# Mutations of a nanobody modelled against an archaeal peptidase

## The starting design and how it sits

The target is a peptidase from Archaeoglobi archaeon, and the binder is a nanobody. Both the structures and the binding outcomes reported here are computed, not measured.

Target sequence: MLTLEIFYESFSEEILNSLKSSLEATYPLRVVFSENLIPPENARDAERNQYDAGILLRILERKRTKDFALWVVDSDIFITGMNFVFGVANYREAILSLYRLPSLEMISKEAIHEVGHLFGLDHCQNSCVMRFSNTFAEAMMKPKELCPECRKLLEELLKEI

Starting nanobody sequence: QVQLQESGGGLVQAGGSLRLSCAVSGSSFIIYFMDWYRQAPGKQRELVASLYNNGIFEYADSVKGRFTITRDNAKNTVYLQMNSLKPEDTAVYYCHAEAFKPSSGGLVYSYWGQGTQVTVSS

Predicted structure:
Amino acid sequence: MLTLEIFYESFSEEILNSLKSSLEATYPLRVVFSENLIPPENARDAERNQYDAGILLRILERKRTKDFALWVVDSDIFITGMNFVFGVANYREAILSLYRLPSLEMISKEAIHEVGHLFGLDHCQNSCVMRFSNTFAEAMMKPKELCPECRKLLEELLKEI
Amino acid sequence: QVQLQESGGGLVQAGGSLRLSCAVSGSSFIIYFMDWYRQAPGKQRELVASLYNNGIFEYADSVKGRFTITRDNAKNTVYLQMNSLKPEDTAVYYCHAEAFKPSSGGLVYSYWGQGTQVTVSS
Repeated sequence: MLTLEIFYESFSEEILNSLKSSLEATYPLRVVFSENLIPPENARDAERNQYDAGILLRILERKRTKDFALWVVDSDIFITGMNFVFGVANYREAILSLYRLPSLEMISKEAIHEVGHLFGLDHCQNSCVMRFSNTFAEAMMKPKELCPECRKLLEELLKEI
Repeated sequence: QVQLQESGGGLVQAGGSLRLSCAVSGSSFIIYFMDWYRQAPGKQRELVASLYNNGIFEYADSVKGRFTITRDNAKNTVYLQMNSLKPEDTAVYYCHAEAFKPSSGGLVYSYWGQGTQVTVSS
């Protein structure tokens, strides 16, 4: 069983338990809560009042001790070339920002999206949680579930993990 | 697709210097980090030096003051200047990049070179 560590900027039992339940229901994954981790000043862009999520990914990479890690931050984030992002992912690490996500439903949706990238899923053109969302409205409109195509692809990708 | 090609490895006596190059090509990505890793036989690959897109540098403690990472944007090349080399620096050195694809909407990719051997004789 693959294990995902959650690191968090602020402890919220409600949010963290919702994430654990949603991710474990969607993926063959055990979720554990690791530790409090504050985004450092050297990752902050003062003019934007945002944290550079690429730098946060690097920090998380060095902290990860299990198969995957998700860092849940309260702060707003960006990546070079975009005004903001809800989250980012690389091969084994993902950042999820709560800053622009006002509900547990939206938080869970975006977490499922980012963790899908960790399993190797790309963005999907169907009605699917893996659909790319550039705005809050787009993120709100997509479903919380993997479409049948992405679910089938996930099964194939799991053979390689 | 990002392709990374290392060069500049070789045999050098302890106390000597060597300059590794990593040529970056094929970019449709935003290169976020450029790193040098090394791996000695039977050891895990370890980070040696990092250059962030925002100009931050990082070095492993074992190489601080001896190694310098630099970037030449005109040549799209990253360098590792290695001075005061020790037998312990013997390893295959790998160039590594983390890159963001603008169309991915938050997906960062990892790319590796094939490696270049550095051997430091006592």

In the modelled complex, the nanobody's acidic residues face a basic patch on a target helix: Asp35 and Glu98 form salt bridges with the target's Arg58, and Glu58 forms one with Arg62. CDR1 adds Tyr32 and Phe33, which lie over the target's Gly54 and Ile55. In CDR3, Phe100 packs against the target's Ile79 and Met82, while Gly106 and Val108 pair backbone to backbone with Ala89. The tip of CDR3 lies near His117 and His123, part of the target's HExxHxxGxxH motif, a well-known zinc-binding signature.

## F33Y, E58Q and G105L

This mutant changes three loops. In the parent sequence, Phe33 packs on the target's Gly54, Ile55 and Arg58, Glu58 forms a salt bridge with Arg62, and Gly105 makes only slight contact with His123 and Phe132.

The mutant is less likely to bind, by the model, and the parent sequence stays. The new side chains have no reliably placed contacts. Gln58 is uncharged and cannot keep the salt bridge, which may contribute, but the three mutations are not separated.

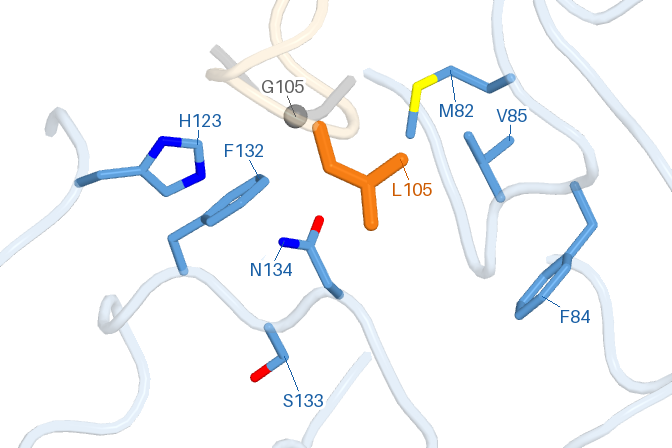
*G105L near target residues Met82, Val85, His123 and Phe132; old side chain gray, new one orange, target residues blue. In every panel, a dashed line is a polar contact in that particular model; the discussion ignores those that don't recur across predictions.*

## D35W, N53T and S104Y

Asp35 forms a salt bridge with the target's Arg58. Asn53 lightly touches Thr80, and the backbone of Ser104 hydrogen-bonds to His123.

Computed binding goes down, and the parent sequence is kept. The prediction gives no dependable placement for the mutated residues. Trp35 has no charge to offer Arg58, a plausible part of the loss, though the other two mutations may share in it.

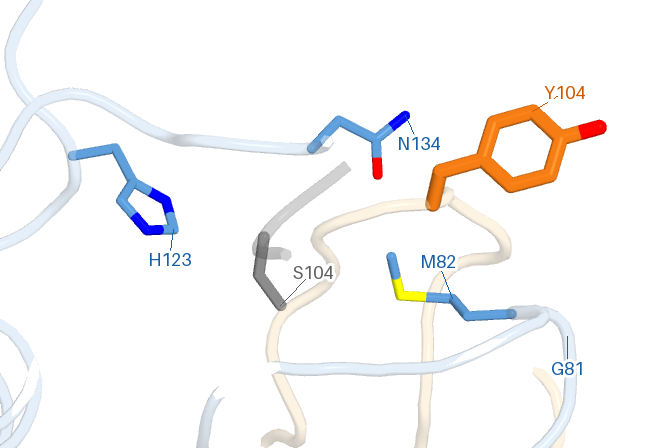
*S104Y, laid onto the earlier design's pose, near target residues Met82 and His123.*

## S50Y

Ser50, in CDR2, hydrogen-bonds to the target's Arg58. This mutant replaces it with a much larger aromatic residue and changes nothing else.

The mutation is computed to be unfavorable, so the parent sequence does not change. Tyr50 has no trustworthy pose to read contacts from. Since serine is small, the likeliest reason is that tyrosine's bulk does not fit here.

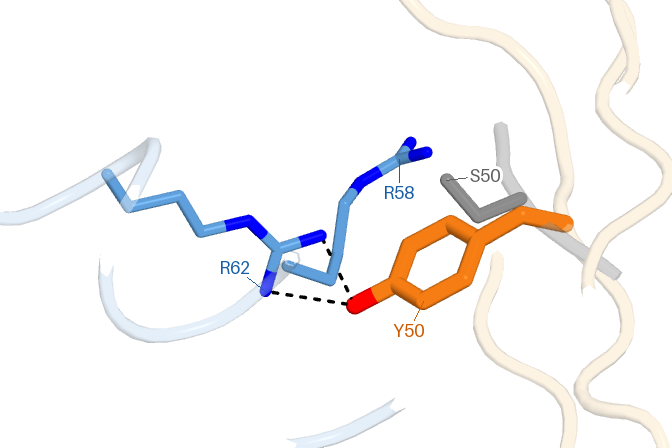
*S50Y near target residues Arg58 and Arg62.*

## Y32I

Tyr32, in CDR1, hydrogen-bonds to the target's Asp52 and Thr80 and packs on both, as well as on Gly54 and Ile79. Isoleucine is smaller and cannot form side-chain hydrogen bonds.

The mutation is predicted to stabilize the complex, and the Y32I mutant becomes the parent sequence. Ile32 keeps only the packing on Gly54 and Ile79. Elsewhere, Phe33 loses Gly54 and Ile55, and Glu98 loses its salt bridge with Arg58. The contacts therefore do not explain the gain.

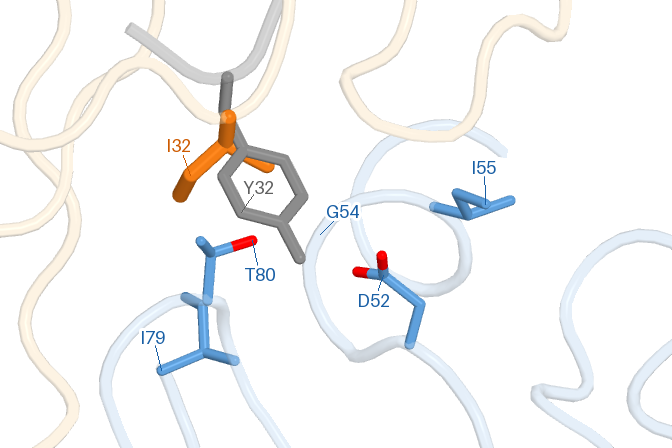
*Y32I near target residues Asp52, Gly54, Ile55, Ile79 and Thr80.*

## F33D, S103G and G105Y

Phe33 now packs on the target's Arg58 alone. Ser103 grazes Phe132, and Gly105 grazes both His123 and Phe132.

This mutant is much less likely to bind, by the model, and the parent sequence stays. No new contact can be read with confidence. Asp33 gives up the aromatic surface of phenylalanine, which may matter, but the CDR3 mutations could be equally responsible.

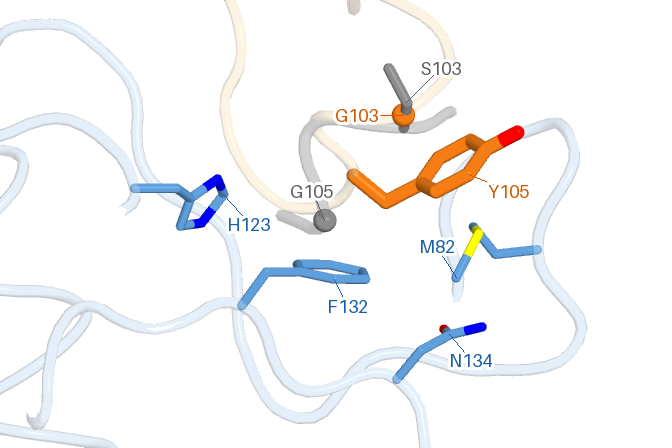
*G105Y and S103G near target residues Met82, His123 and Phe132.*

## G106D

Gly106 pairs through its backbone with the target's Ala89 and has no side chain to use on the histidines nearby. This mutant gives it an acidic one.

Computed binding goes up, and the G106D mutant is the new parent sequence. Asp106 keeps the backbone pairing, adds hydrogen bonds to the target's His113, His117 and His123, and packs on Phe132. It also sits close to Glu114, a like charge. The histidine bonds probably outweigh that repulsion.

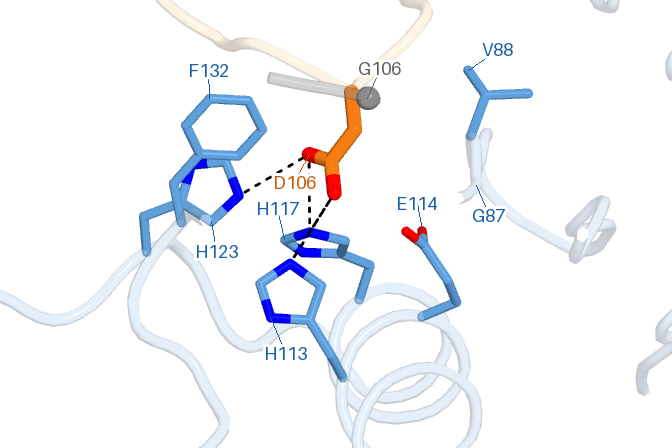
*G106D near target residues His113, Glu114, His117, His123 and Phe132.*

## N54P, G105P and L107R

Asn54 makes slight contact with the target's Asn42 and Ile55, and Gly105 with Met82, Val85 and Phe132. Leu107 packs on Ala89 and His117.

Together these mutations are computed to be favorable, and the triple mutant is carried forward as the parent sequence. Pro105 packs firmly on Met82, Val85 and Phe132. Arg107 hydrogen-bonds to the backbone of Ala89 and Asn90 and packs on Tyr91 and His117, whereas Pro54 has no lasting contact. Nearby, the binder's Tyr52 gains a hydrogen bond to the target's Asp52, while Asn53 loses one to Thr80. The new CDR3 contacts are the likelier source of the gain, but no single mutation can be credited.

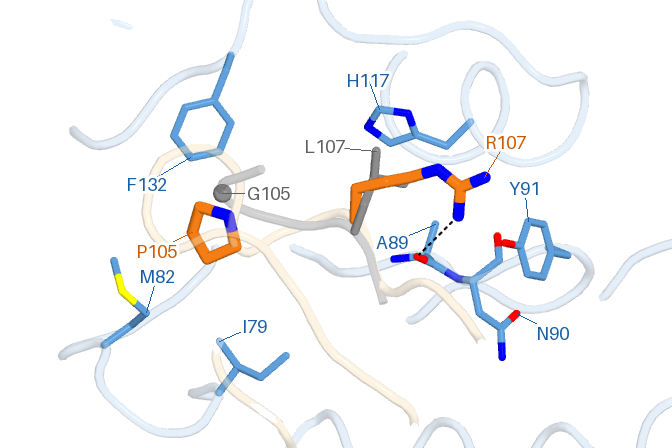
*L107R and G105P near target residues Met82, Ala89, Asn90, Tyr91, His117 and Phe132.*

## Y52K, S104N, D106Y and R107L

Tyr52 hydrogen-bonds to the target's Asp52 and Thr80 and packs on Asp52 and Ile55. Ser104 hydrogen-bonds to His123. Asp106 and Arg107 hold the histidine and backbone bonds described above.

The mutant is predicted to destabilize the complex strongly, leaving the parent sequence in place. Its interface is not modelled with confidence. Tyr106 lacks aspartate's charge and Leu107 cannot hydrogen-bond through its side chain, so lost polar contacts are a reasonable, unproven explanation.

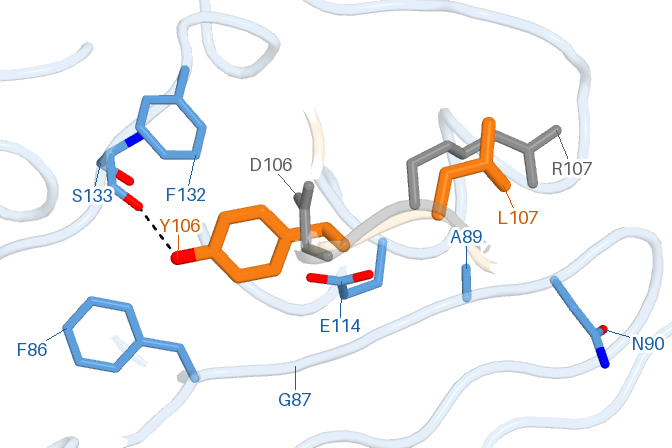
*D106Y and R107L near target residues Ala89, Asn90, Glu114 and Phe132.*

## I32E, Y52T, S103A and S104F

Ile32 packs on the target's Ile79. Tyr52 and Ser104 make the contacts just given, and Ser103 only brushes Phe132.

This mutant is more likely to bind, by the model, and becomes the parent sequence. Glu32 hydrogen-bonds to Thr80, side chain and backbone, and packs on Gly54 and Ile79, despite the like charge of Asp52 nearby. Phe104 packs on His123 and Phe132. Thr52 retains only a light touch on Ile55, and Ala103 behaves as Ser103 did. Aromatic packing by Phe104 and the new bonds of Glu32 may together repay the loss of Tyr52's contacts.

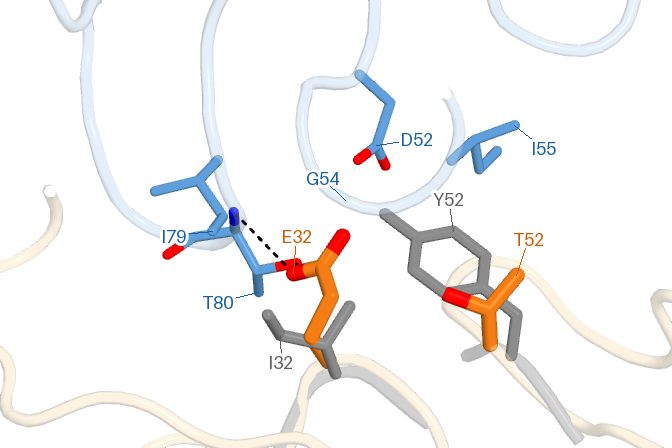
*I32E and Y52T near target residues Asp52, Gly54, Ile55, Ile79 and Thr80.*

## N53A

Asn53, in CDR2, packs on the target's Thr80. Alanine is smaller and nonpolar.

On its own, this mutation is computed to be highly unfavorable, and the parent sequence is retained. Ala53 loses Thr80 and only skims Ile55. Phe57 also loses its packing on Ile55, while Phe33 gains Gly54. The loss of asparagine's polar group is a likely cause.

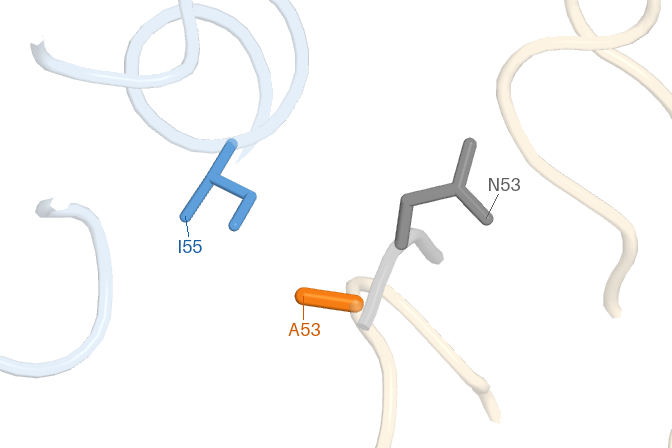
*N53A near target residue Ile55, with the old binder laid onto the new pose.*

## F33A, F104M and P105Q

Phe33 packs on the target's Ile55 and Arg58, Phe104 on His123 and Phe132, and Pro105 on Met82, Val85 and Phe132.

Computed binding goes down sharply, so the parent sequence stands. The replacements cannot be placed with confidence. Two aromatic rings disappear at once, which probably weakens the packing, though the share of each mutation is unknown.

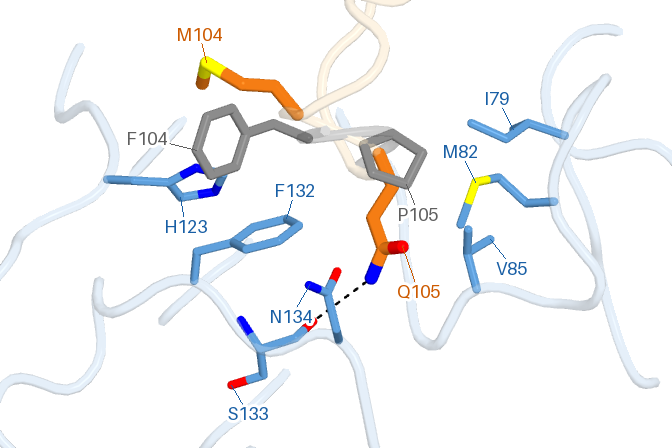
*P105Q and F104M near target residues Met82, Val85, His123 and Phe132.*

## F29S

Phe29, in CDR1, has no lasting contact with the target. Serine is small and polar.

Even so, the mutant is much less likely to bind, by the model, and the parent sequence is unchanged. Ser29 does not touch the target either. Glu32 loses its packing on Ile79, and Phe33 gains Gly54. These small shifts hardly explain so large a drop; perhaps the bulky Phe29 helps support CDR1 from within the nanobody.

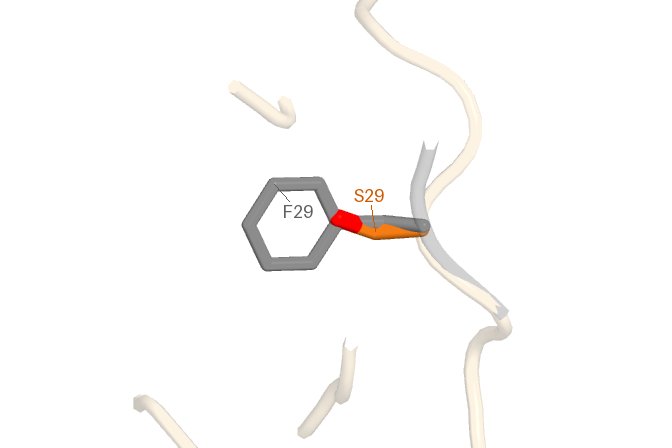
*F29S, with no target residue close enough to be drawn.*

## S110W

Ser110, late in CDR3, packs on the target's Tyr91. Tryptophan offers a far larger surface.

Computed binding is essentially unchanged, and the parent sequence keeps Ser110. Trp110 packs on Glu61, Asn90 and Tyr91, its backbone hydrogen-bonds to Tyr91, and Val108 gains packing on Asn90. Why these extra contacts bring no benefit is not evident from the model.

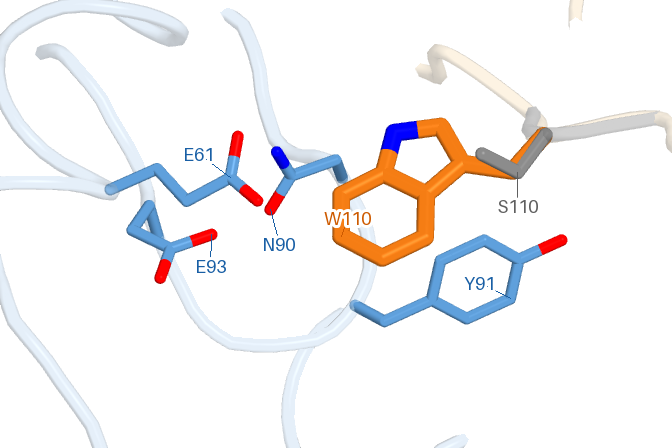
*S110W near target residues Glu61, Asn90 and Tyr91.*

## F100R, F104L, Y109W and S110Y

Phe100 packs on the target's Ile79 and Thr80, and Phe104 on His123 and Phe132. Tyr109 lightly touches Tyr91 and Asp122, and Ser110 packs on Tyr91.

The mutant is predicted to destabilize the complex by a large margin, and the parent sequence remains. Arg100 keeps Ile79 and hydrogen-bonds to the backbone of Thr80, Trp109 packs on Tyr91, and Tyr110 reaches Asn90 and Tyr91. Leu104, however, loses Phe132. Giving up two aromatic residues may cost more than the new contacts return, but the mutations are not separated.

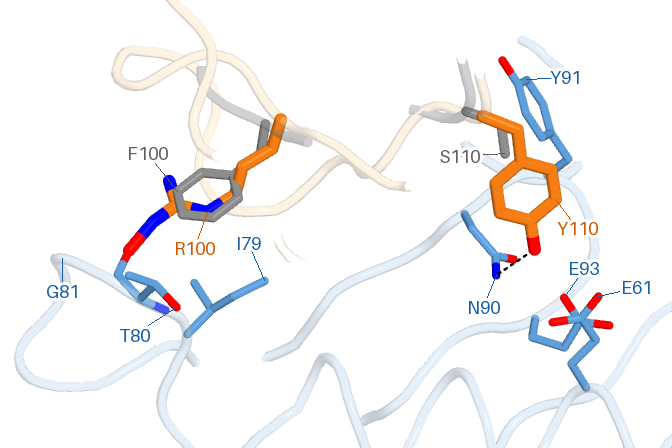
*F100R and S110Y near target residues Ile79, Thr80, Asn90 and Tyr91.*

## E32D, D106S and R107L

Glu32 bonds to the target's Thr80, Asp106 to its three histidines, and Arg107 to the backbone of Ala89 and Asn90.

Together these mutations are computed to be strongly unfavorable, and the parent sequence is kept. Asp32 still bonds to Thr80 but not to its backbone, and it loses Gly54. Ser106 keeps His123 but not His113 or His117. Leu107 only packs on His117. The likely reason is the combined loss of polar contacts.

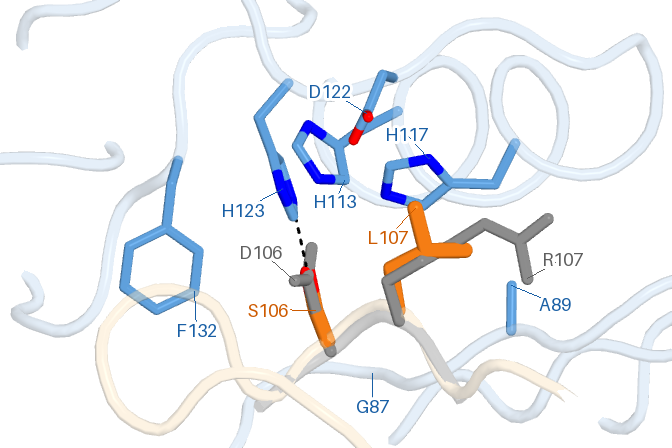
*D106S and R107L near target residues Ala89, His113, His117, His123 and Phe132.*

## D35H, T52S, N53V and Y109M

Asp35 forms its salt bridge with the target's Arg58, and Asn53 packs on Thr80. Thr52 and Tyr109 make only slight contacts.

Computed binding goes down by a wide margin, and the parent sequence is not replaced. His35 packs on Arg58 without the salt bridge, and Ser50 loses its hydrogen bond to the same arginine. Val53 still packs on Thr80, while Ser52 and Met109 have no stable contact. Losing the acid opposite Arg58 is a plausible main cause, though not an isolated one.

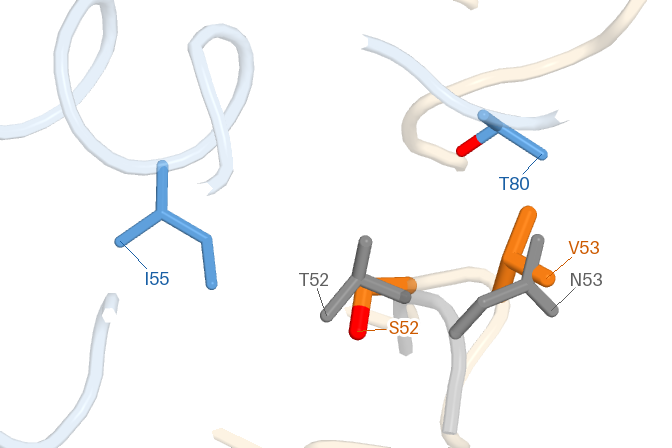
*N53V and T52S near target residues Ile55 and Thr80.*

## The best design

The best design overall is the mutant that introduced I32E, Y52T, S103A and S104F, which also carries G106D, N54P, G105P and L107R from earlier parents. It is much more likely to bind than the starting design, by the model, and its interface is predicted with confidence.

Final nanobody sequence: QVQLQESGGGLVQAGGSLRLSCAVSGSSFIIEFMDWYRQAPGKQRELVASLTNPGIFEYADSVKGRFTITRDNAKNTVYLQMNSLKPEDTAVYYCHAEAFKPAFPDRVYSYWGQGTQVTVSS

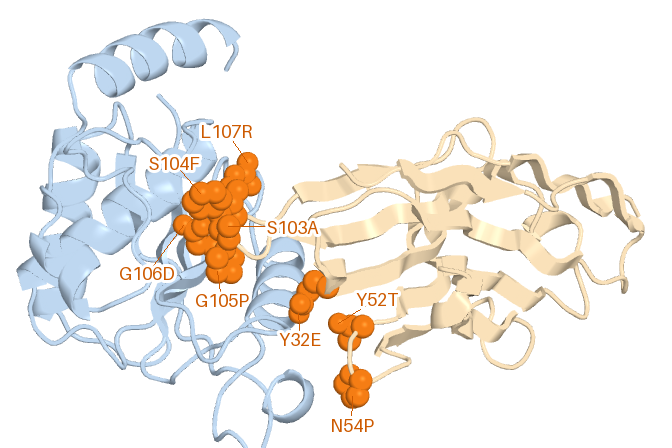
*The whole final complex, target pale blue and binder pale orange, with side chains that differ from the start as orange spheres.*

## What this target wants from a binder

The predictions favor acids opposite the target's Arg58 and Arg62. Asp35 and Glu58 fill this role, and every mutant that replaces either one loses ground, always alongside other mutations. Glu98 appears to help but is never varied. Position 50 calls for a small residue, as S50Y alone shows, and position 53 for asparagine, as N53A alone shows.

Near the target's histidines, Asp106 is the best-supported choice: G106D gains by itself, and both later replacements fall within losing groups. Around it, the predictions favor Pro105, Arg107 and an aromatic Phe104, though each arrived in company. Phe33 and Phe100 also seem worth keeping as aromatic packing residues, with the same caution. Position 32 is less clear: isoleucine improves on tyrosine, and glutamate arrives in a group that improves further.

What to avoid, by these predictions, is removing charge opposite the arginines, placing bulk at position 50, or trimming Phe29, which matters without touching the target. Nor is added contact a goal in itself: S110W gains surface but no predicted binding.